Scientist: The target is an Xcc1710-like domain-containing protein from Burkholderiales: MKFQPDLPEGTNIIHAVTRTQVSVNGQPHTSSVLVPGHAPLTAWAPATMEELTANHIAEILPFKPELVILGSGPALRFAHPSVLRPLIDAGIGVETMDTPAACRTYNVLMSEGRKVLAALIIHP

The starting design is a 64-residue minibinder: SEEEIDRLLKKEFGASADERAFFIRQYGNLEGSDREQFLREFKEWFNISDEDYEEILKVLEKMQ

This is the structural model for those sequences.
């Protein structure tokens, strides 16, 4: 009998990342996605950091994460604080890095039991 | 110090308290070339003069 790692219901694990996709729970995602630790994934509209708006960031709030890891795509870009305002005003920490680094950081934080959400920009 | 950079950010470009807190947090969590990129993008966002930017860098250097 062969044992496979279990993926508990409601727990999201990022398995792989390339320039154009992120594999979450064994499924490829080729467009931007919100990855909460213990809730279903949500499609996310911004395809680039330039498209990112405060309204997009506000979509994170219902998940009530303690920390958001913002993946900026294949290259590191930062968002103006006015864009991140909804998280800042809610007292939710946000750390920006490129999407590959965000995926690795998300997995580490999840293994430590942190309530984290990865907001991943994926270039189509 | 963080108090020193907070005062400078307020003085030099009138950043709100929230914007200054965001800067300090993001800067503190970065290293190396990522930190340099953050500073360049920050300078552009607020149209910080070269002179003011050099002053900010001097304060940040003391924090290191």
């Amino acid at each position: 009998m062969k044992f496979q790692p279990d993926l508990p219901e409601g727990t999201n694990i990022i398995h792989a990342v390339t320039r154009t996709q992120v594999s979450v729970n064994g499924q490829p995602h080729t467009s931007s996605v919100l990855v909460p630790g213990h809730a279903p994934l949500t499609a996310w509209a911004p395809a680039t950091m330039e498209e990112l708006t405060a309204n997009h960031i506000a979509e994170i709030l219902p998940f009530k994460p303690e920390l958001v890891i913002l993946g900026s795509g294949p290259a590191l870009r930062f968002a103006h604080p006015s864009v991140l305002r909804p998280l800042i005003d809610a007292g939710i920490g946000v750390e920006t890095m490129d999407t590959p680094a965000a995926c690795r950081t998300y997995n580490v934080l999840m293994s430590e039991g942190r309530k984290v959400l990865a907001a991943l920009i994926i270039h189509p | 110090s963080e108090e020193e950079i907070d005062r400078l950010l307020k003085k030099e470009f009138g950043a709100s308290a929230d914007e200054r807190a965001f800067f300090i947090r993001q800067y503190g969590n970065l290293e190396g070339s990522d930190r340099e990129q953050f500073l360049r993008e920050f300078k552009e966002w607020f149209n910080i003069s070269d002179e003011d930017y050099e002053e900010i860098l001097k304060v940040l250097e003391k924090m290191q």

What is the site like?

Colleague: On the target, it spans loop residues L76 to H80, helix residues P81, L84, R85 and I88, and strand residues L67 and G93 to T96. All structures and binding outcomes here are computed, not measured. The starting design, our first parent sequence, has no reliable pose on the target.

Scientist: Would D34Y with Q37F leave the binder binding any differently?

Colleague: Yes, more weakly, by prediction. Both substitutions put aromatic rings at polar positions in binder helix 3. Neither design docks convincingly, so contacts cannot explain the loss. The parent sequence stays.

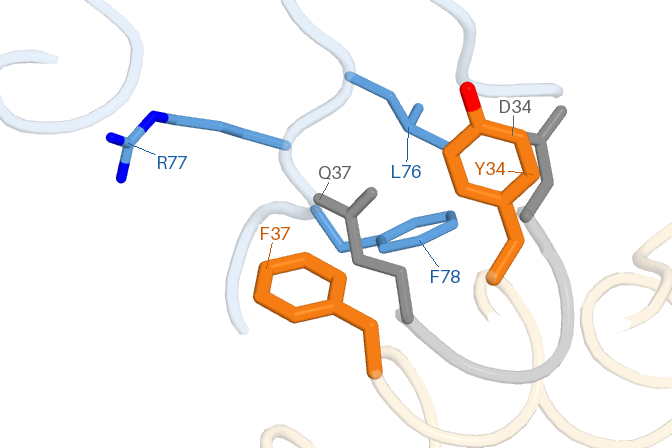
D34Y and Q37F near target L76, R77 and F78, with old side chains gray, new ones orange and target residues blue. In every panel, a dashed line is a polar contact in that particular model; a bond that most other predictions lack is treated as absent in the text.

Scientist: Does D34E tend to improve or spoil binding?

Colleague: It seems to do neither in the model. The side chain lengthens and keeps its charge, and the pose remains uncertain. D34 stays.

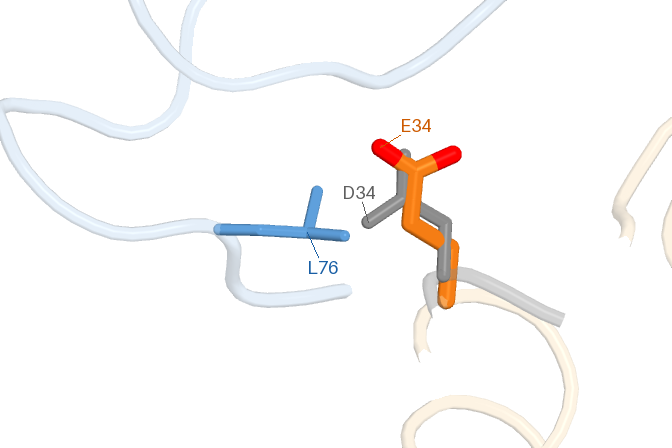
D34E near target L76.

Scientist: Rank N29S against the parent sequence: which binds more strongly?

Colleague: The variant is predicted to be stronger, and is carried forward. The binder now takes a definite pose, with S29 in helix 2 against target E95. The smaller side chain may let that helix settle beside the target's strand.

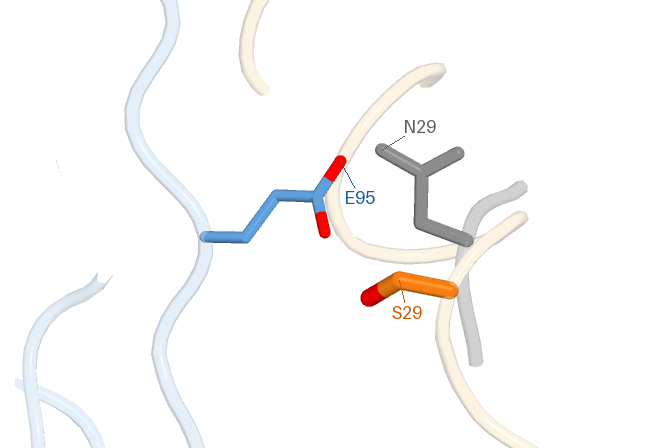
N29S beside target E95.

Scientist: Does D18F with D34V weaken the interaction?

Colleague: Yes, the modelled interaction weakens, so both are dropped. Binder D18 touches target I88, while F18 also reaches P81 and R85. Binder D34 touches target L76, while V34 adds F78. Other contacts shift too: binder E19 loses its salt bridge to target R85, and binder F22 trades target V94 for P81. Those losses may outweigh the added hydrophobic contact.

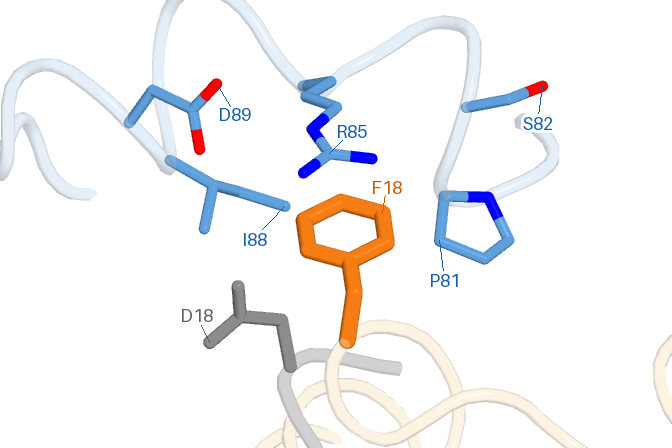
D18F near target P81, R85 and I88, with the old binder laid onto the new pose.

Scientist: Does the binder bind better with F38I?

Colleague: No, it is predicted to bind far worse. Binder F38, in helix 3, rests against target F78, and with isoleucine no reliable pose remains. A branched side chain probably cannot reproduce the fit between the two rings.

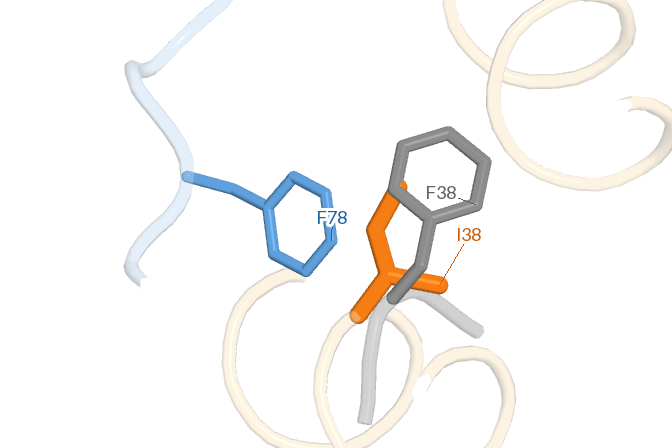
F38I beside target F78.

Scientist: Is F38M likely to hurt the interaction?

Colleague: Yes, the prediction is far worse. Methionine is flexible and hydrophobic, yet the binder again loses its defined placement. Greasiness alone seems insufficient against target F78, and F38 stays.

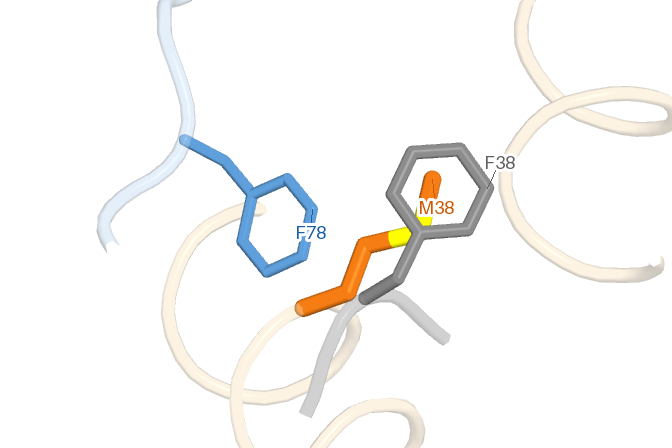
F38M beside target F78.

Scientist: Would F22Q with F38M change binding?

Colleague: Yes, computed binding is far weaker, with no settled pose, and both are dropped. Binder F22 lies against target L84, I88 and V94, a hydrophobic patch that glutamine may suit poorly. But F38M is very damaging alone, so this step cannot isolate F22Q.

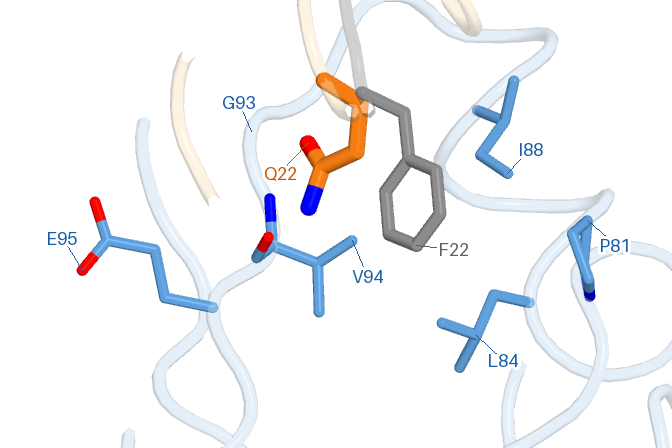
F22Q near target L84, I88 and V94, with the variant laid onto the earlier pose.

Scientist: Does F42Y tend to improve or spoil binding?

Colleague: It improves predicted binding and joins the parent sequence. Binder F42, in helix 3, makes no consistent target contact, whereas Y42 meets target P81. Aromatic rings often stack well on proline, which may explain the gain. Binder E19 loses some packing against target R85 but keeps the salt bridge.

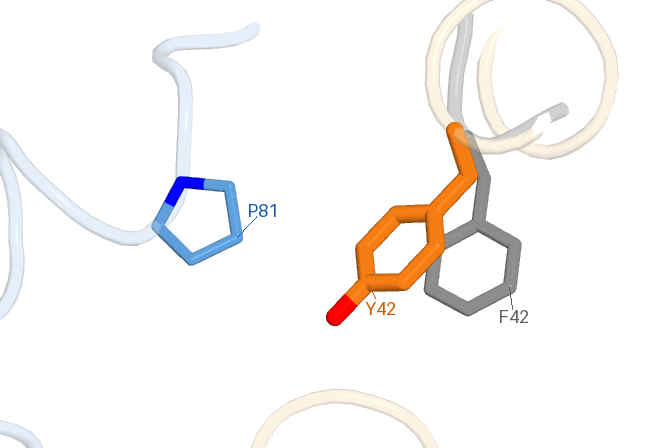
F42Y beside target P81.

Scientist: Rank F38D with Y42H against the parent sequence: which is stronger?

Colleague: The parent sequence, by a wide predicted margin. Its F38 and Y42 cover target F78 and P81, while the variant has no dependable pose. A charge facing target F78 is probably costly, though the two effects cannot be separated.

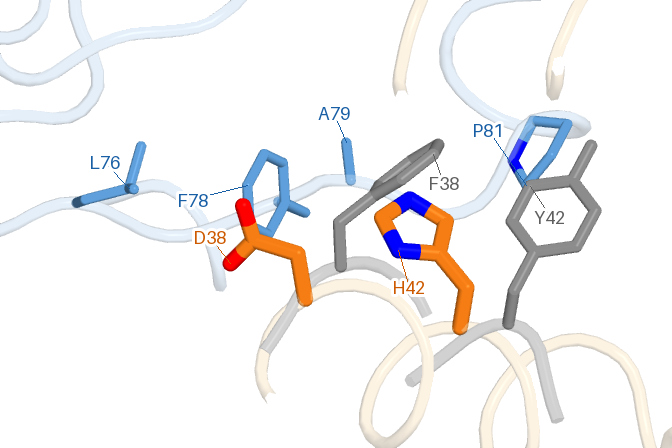
F38D and Y42H near target F78 and P81, with the variant laid onto the earlier pose.

Scientist: Does E19I with F38L weaken the interaction?

Colleague: Yes, severely in the model, and neither is kept. Isoleucine cannot form binder E19's salt bridge with target R85, and leucine removes the ring facing target F78. Either could explain why the pose becomes uncertain.

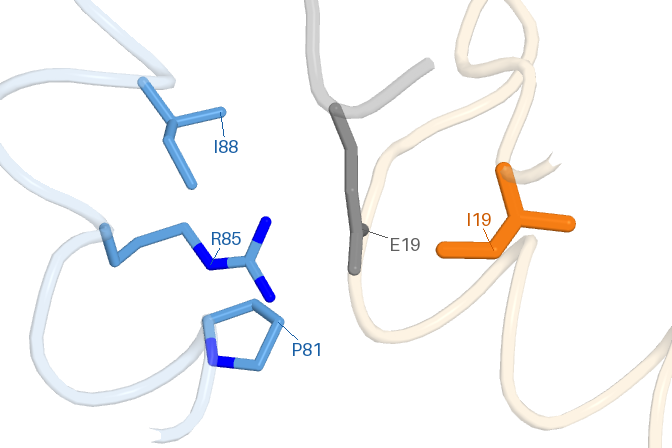
E19I near target P81, R85 and I88, with the variant laid onto the earlier pose.

Scientist: Does the binder bind better with R25M and Y42S?

Colleague: No, far worse by prediction, with no clear docking, so both are discarded. Binder R25 lies along target G93 and E95 and forms a salt bridge with the latter. Methionine lacks that charge, and serine lacks the ring that meets target P81. Both losses may matter.

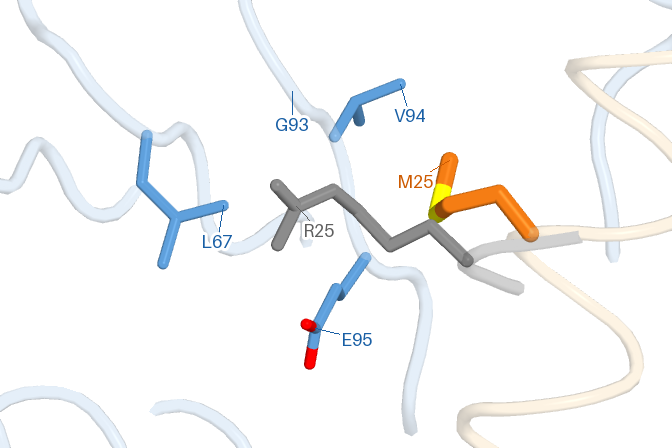
R25M near target L67, G93, V94 and E95.

Scientist: Is E31S likely to hurt the interaction?

Colleague: No, it is expected to stay about the same. Neither residue at this binder loop position holds a contact with the target, which probably explains the indifference. E31 stays.

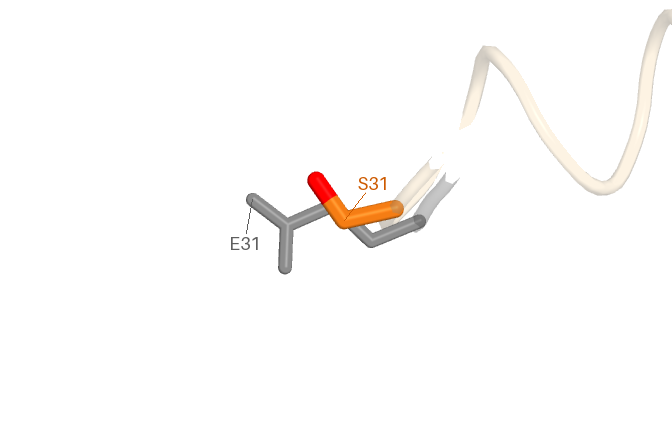
E31S, with no target residue close enough to draw.

Scientist: Would F38H leave the binder binding any differently?

Colleague: Yes, far more weakly in the prediction, with no trustworthy pose. Histidine offers a ring, but one apparently too small or polar to replace phenylalanine against target F78. F38 stays.

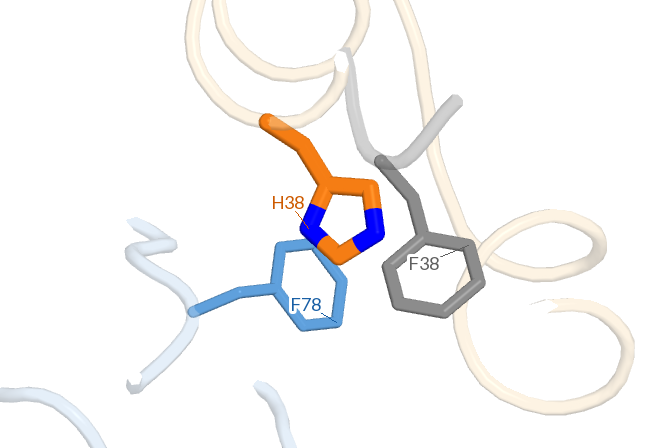
F38H beside target F78.

Scientist: Does Q26H tend to improve or spoil binding?

Colleague: It badly spoils predicted binding and is dropped. Binder Q26, in helix 2, touches target F78, E95 and T96, with hydrogen bonds to T96 that include its backbone. With histidine the pose is unresolved, perhaps because a rigid ring cannot place its polar atoms where glutamine's amide does.

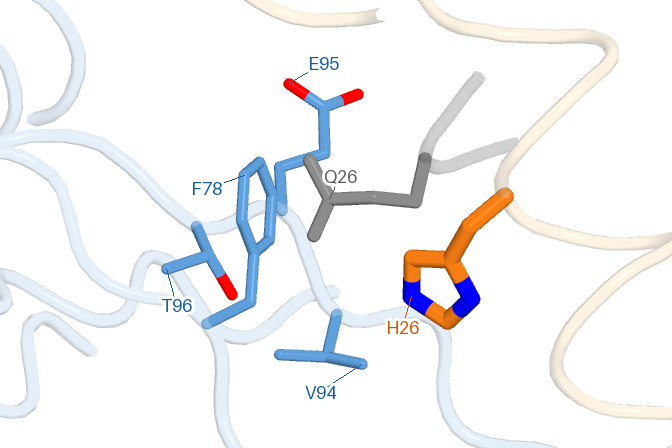
Q26H near target F78, E95 and T96.

Scientist: Rank F22H against the parent sequence: which binds more strongly?

Colleague: The variant appears stronger in the model and becomes the parent sequence. Binder H22 touches target L84, I88 and V94, just as F22 does, so the contacts do not explain the gain.

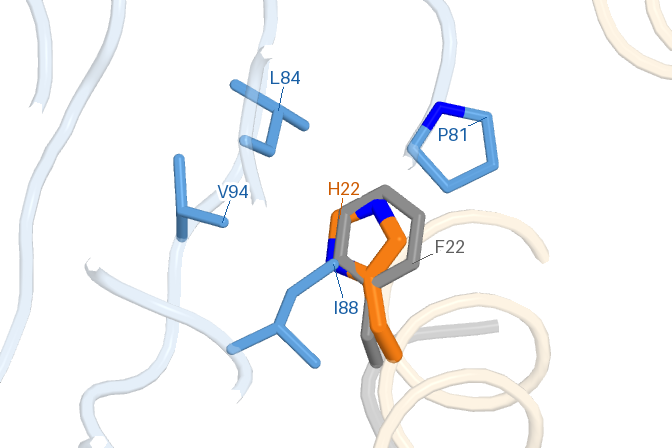
F22H near target L84, I88 and V94.

Scientist: Does S1G with E44K weaken the interaction?

Colleague: No, the predicted interaction tightens, and both are kept. Neither the binder's first residue nor position 44 in helix 3 steadily touches the target, before or after. Elsewhere, binder S29 picks up target E95 again, and binder E41 leaves target F78. Any effect seems indirect, and neither substitution can take sole credit.

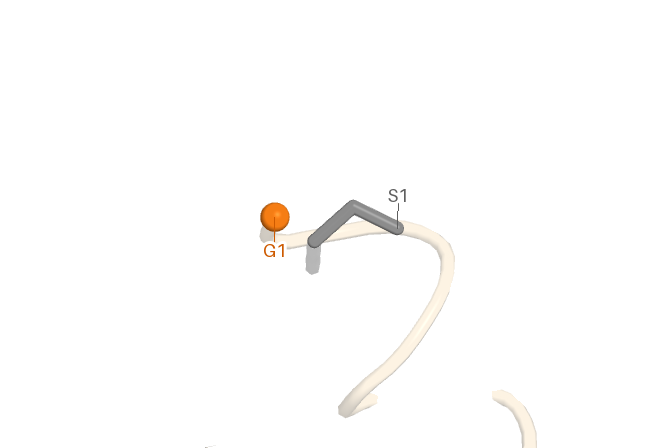
S1G, with no target residue close enough to draw.

Scientist: Does the binder bind better with A15L and D18G?

Colleague: Yes, better by prediction, and both are carried forward. Binder loop position 15 has no lasting target contact either way. In helix 2, D18 rests on target I88, which G18 only grazes. Meanwhile binder E19 gains target P81, and binder H22 regains target L84 and hydrogen-bonds to the backbone of V94. This step may let the helix seat more closely, though either substitution could be responsible.

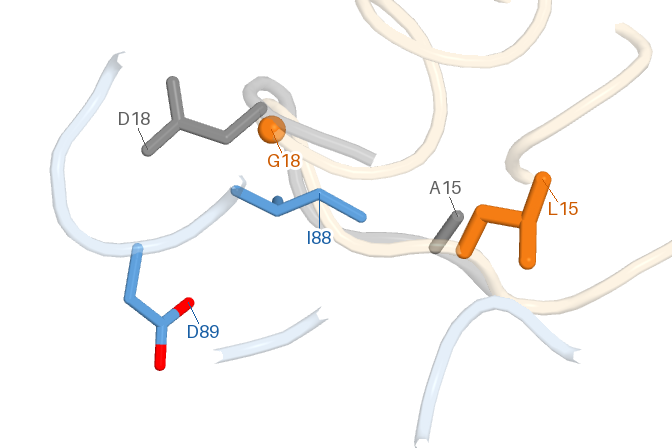
A15L and D18G, with target I88 and D89.

Scientist: Which design is best overall?

Colleague: The one carrying S1G, A15L, D18G, F22H, N29S, F42Y and E44K. It has a confidently modelled interface and is predicted to bind far better than the start: GEEEIDRLLKKEFGLSAGERAHFIRQYGSLEGSDREQFLREYKKWFNISDEDYEEILKVLEKMQ

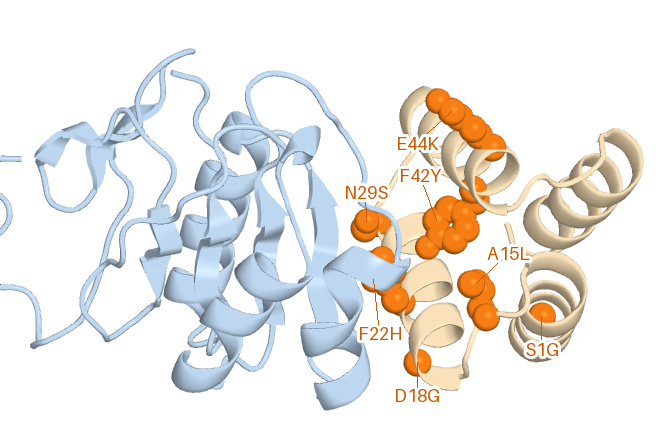
The final complex, with the target pale blue, the binder pale orange and side chains that differ from the start as orange spheres.

Scientist: What does this target want from a binder?

Colleague: The predictions favor two helices with different jobs. Binder helix 2 combines packing with polar contacts: an acid at 19 for target R85, a base at 25 for target E95, and glutamine at 26 for target T96. At binder position 22, histidine is favored over phenylalanine, covering target L84 and I88 while bonding to the V94 backbone. At 29, serine is favored over asparagine.

Binder helix 3 supplies aromatic rings: F38 against target F78, Y42 and F46 against target P81, and W45 along target F78 to P81. Binder L30 also touches target F78, while binder D34 and Q37 meet target L76, with Q37 bonding to its backbone.

The predictions argue most clearly against replacing binder F38, even with isoleucine, methionine or histidine, and against histidine at 26. Removing the charges at 19 and 25, or making 18, 34 and 37 hydrophobic, also looks unfavorable, though that evidence comes only from paired substitutions.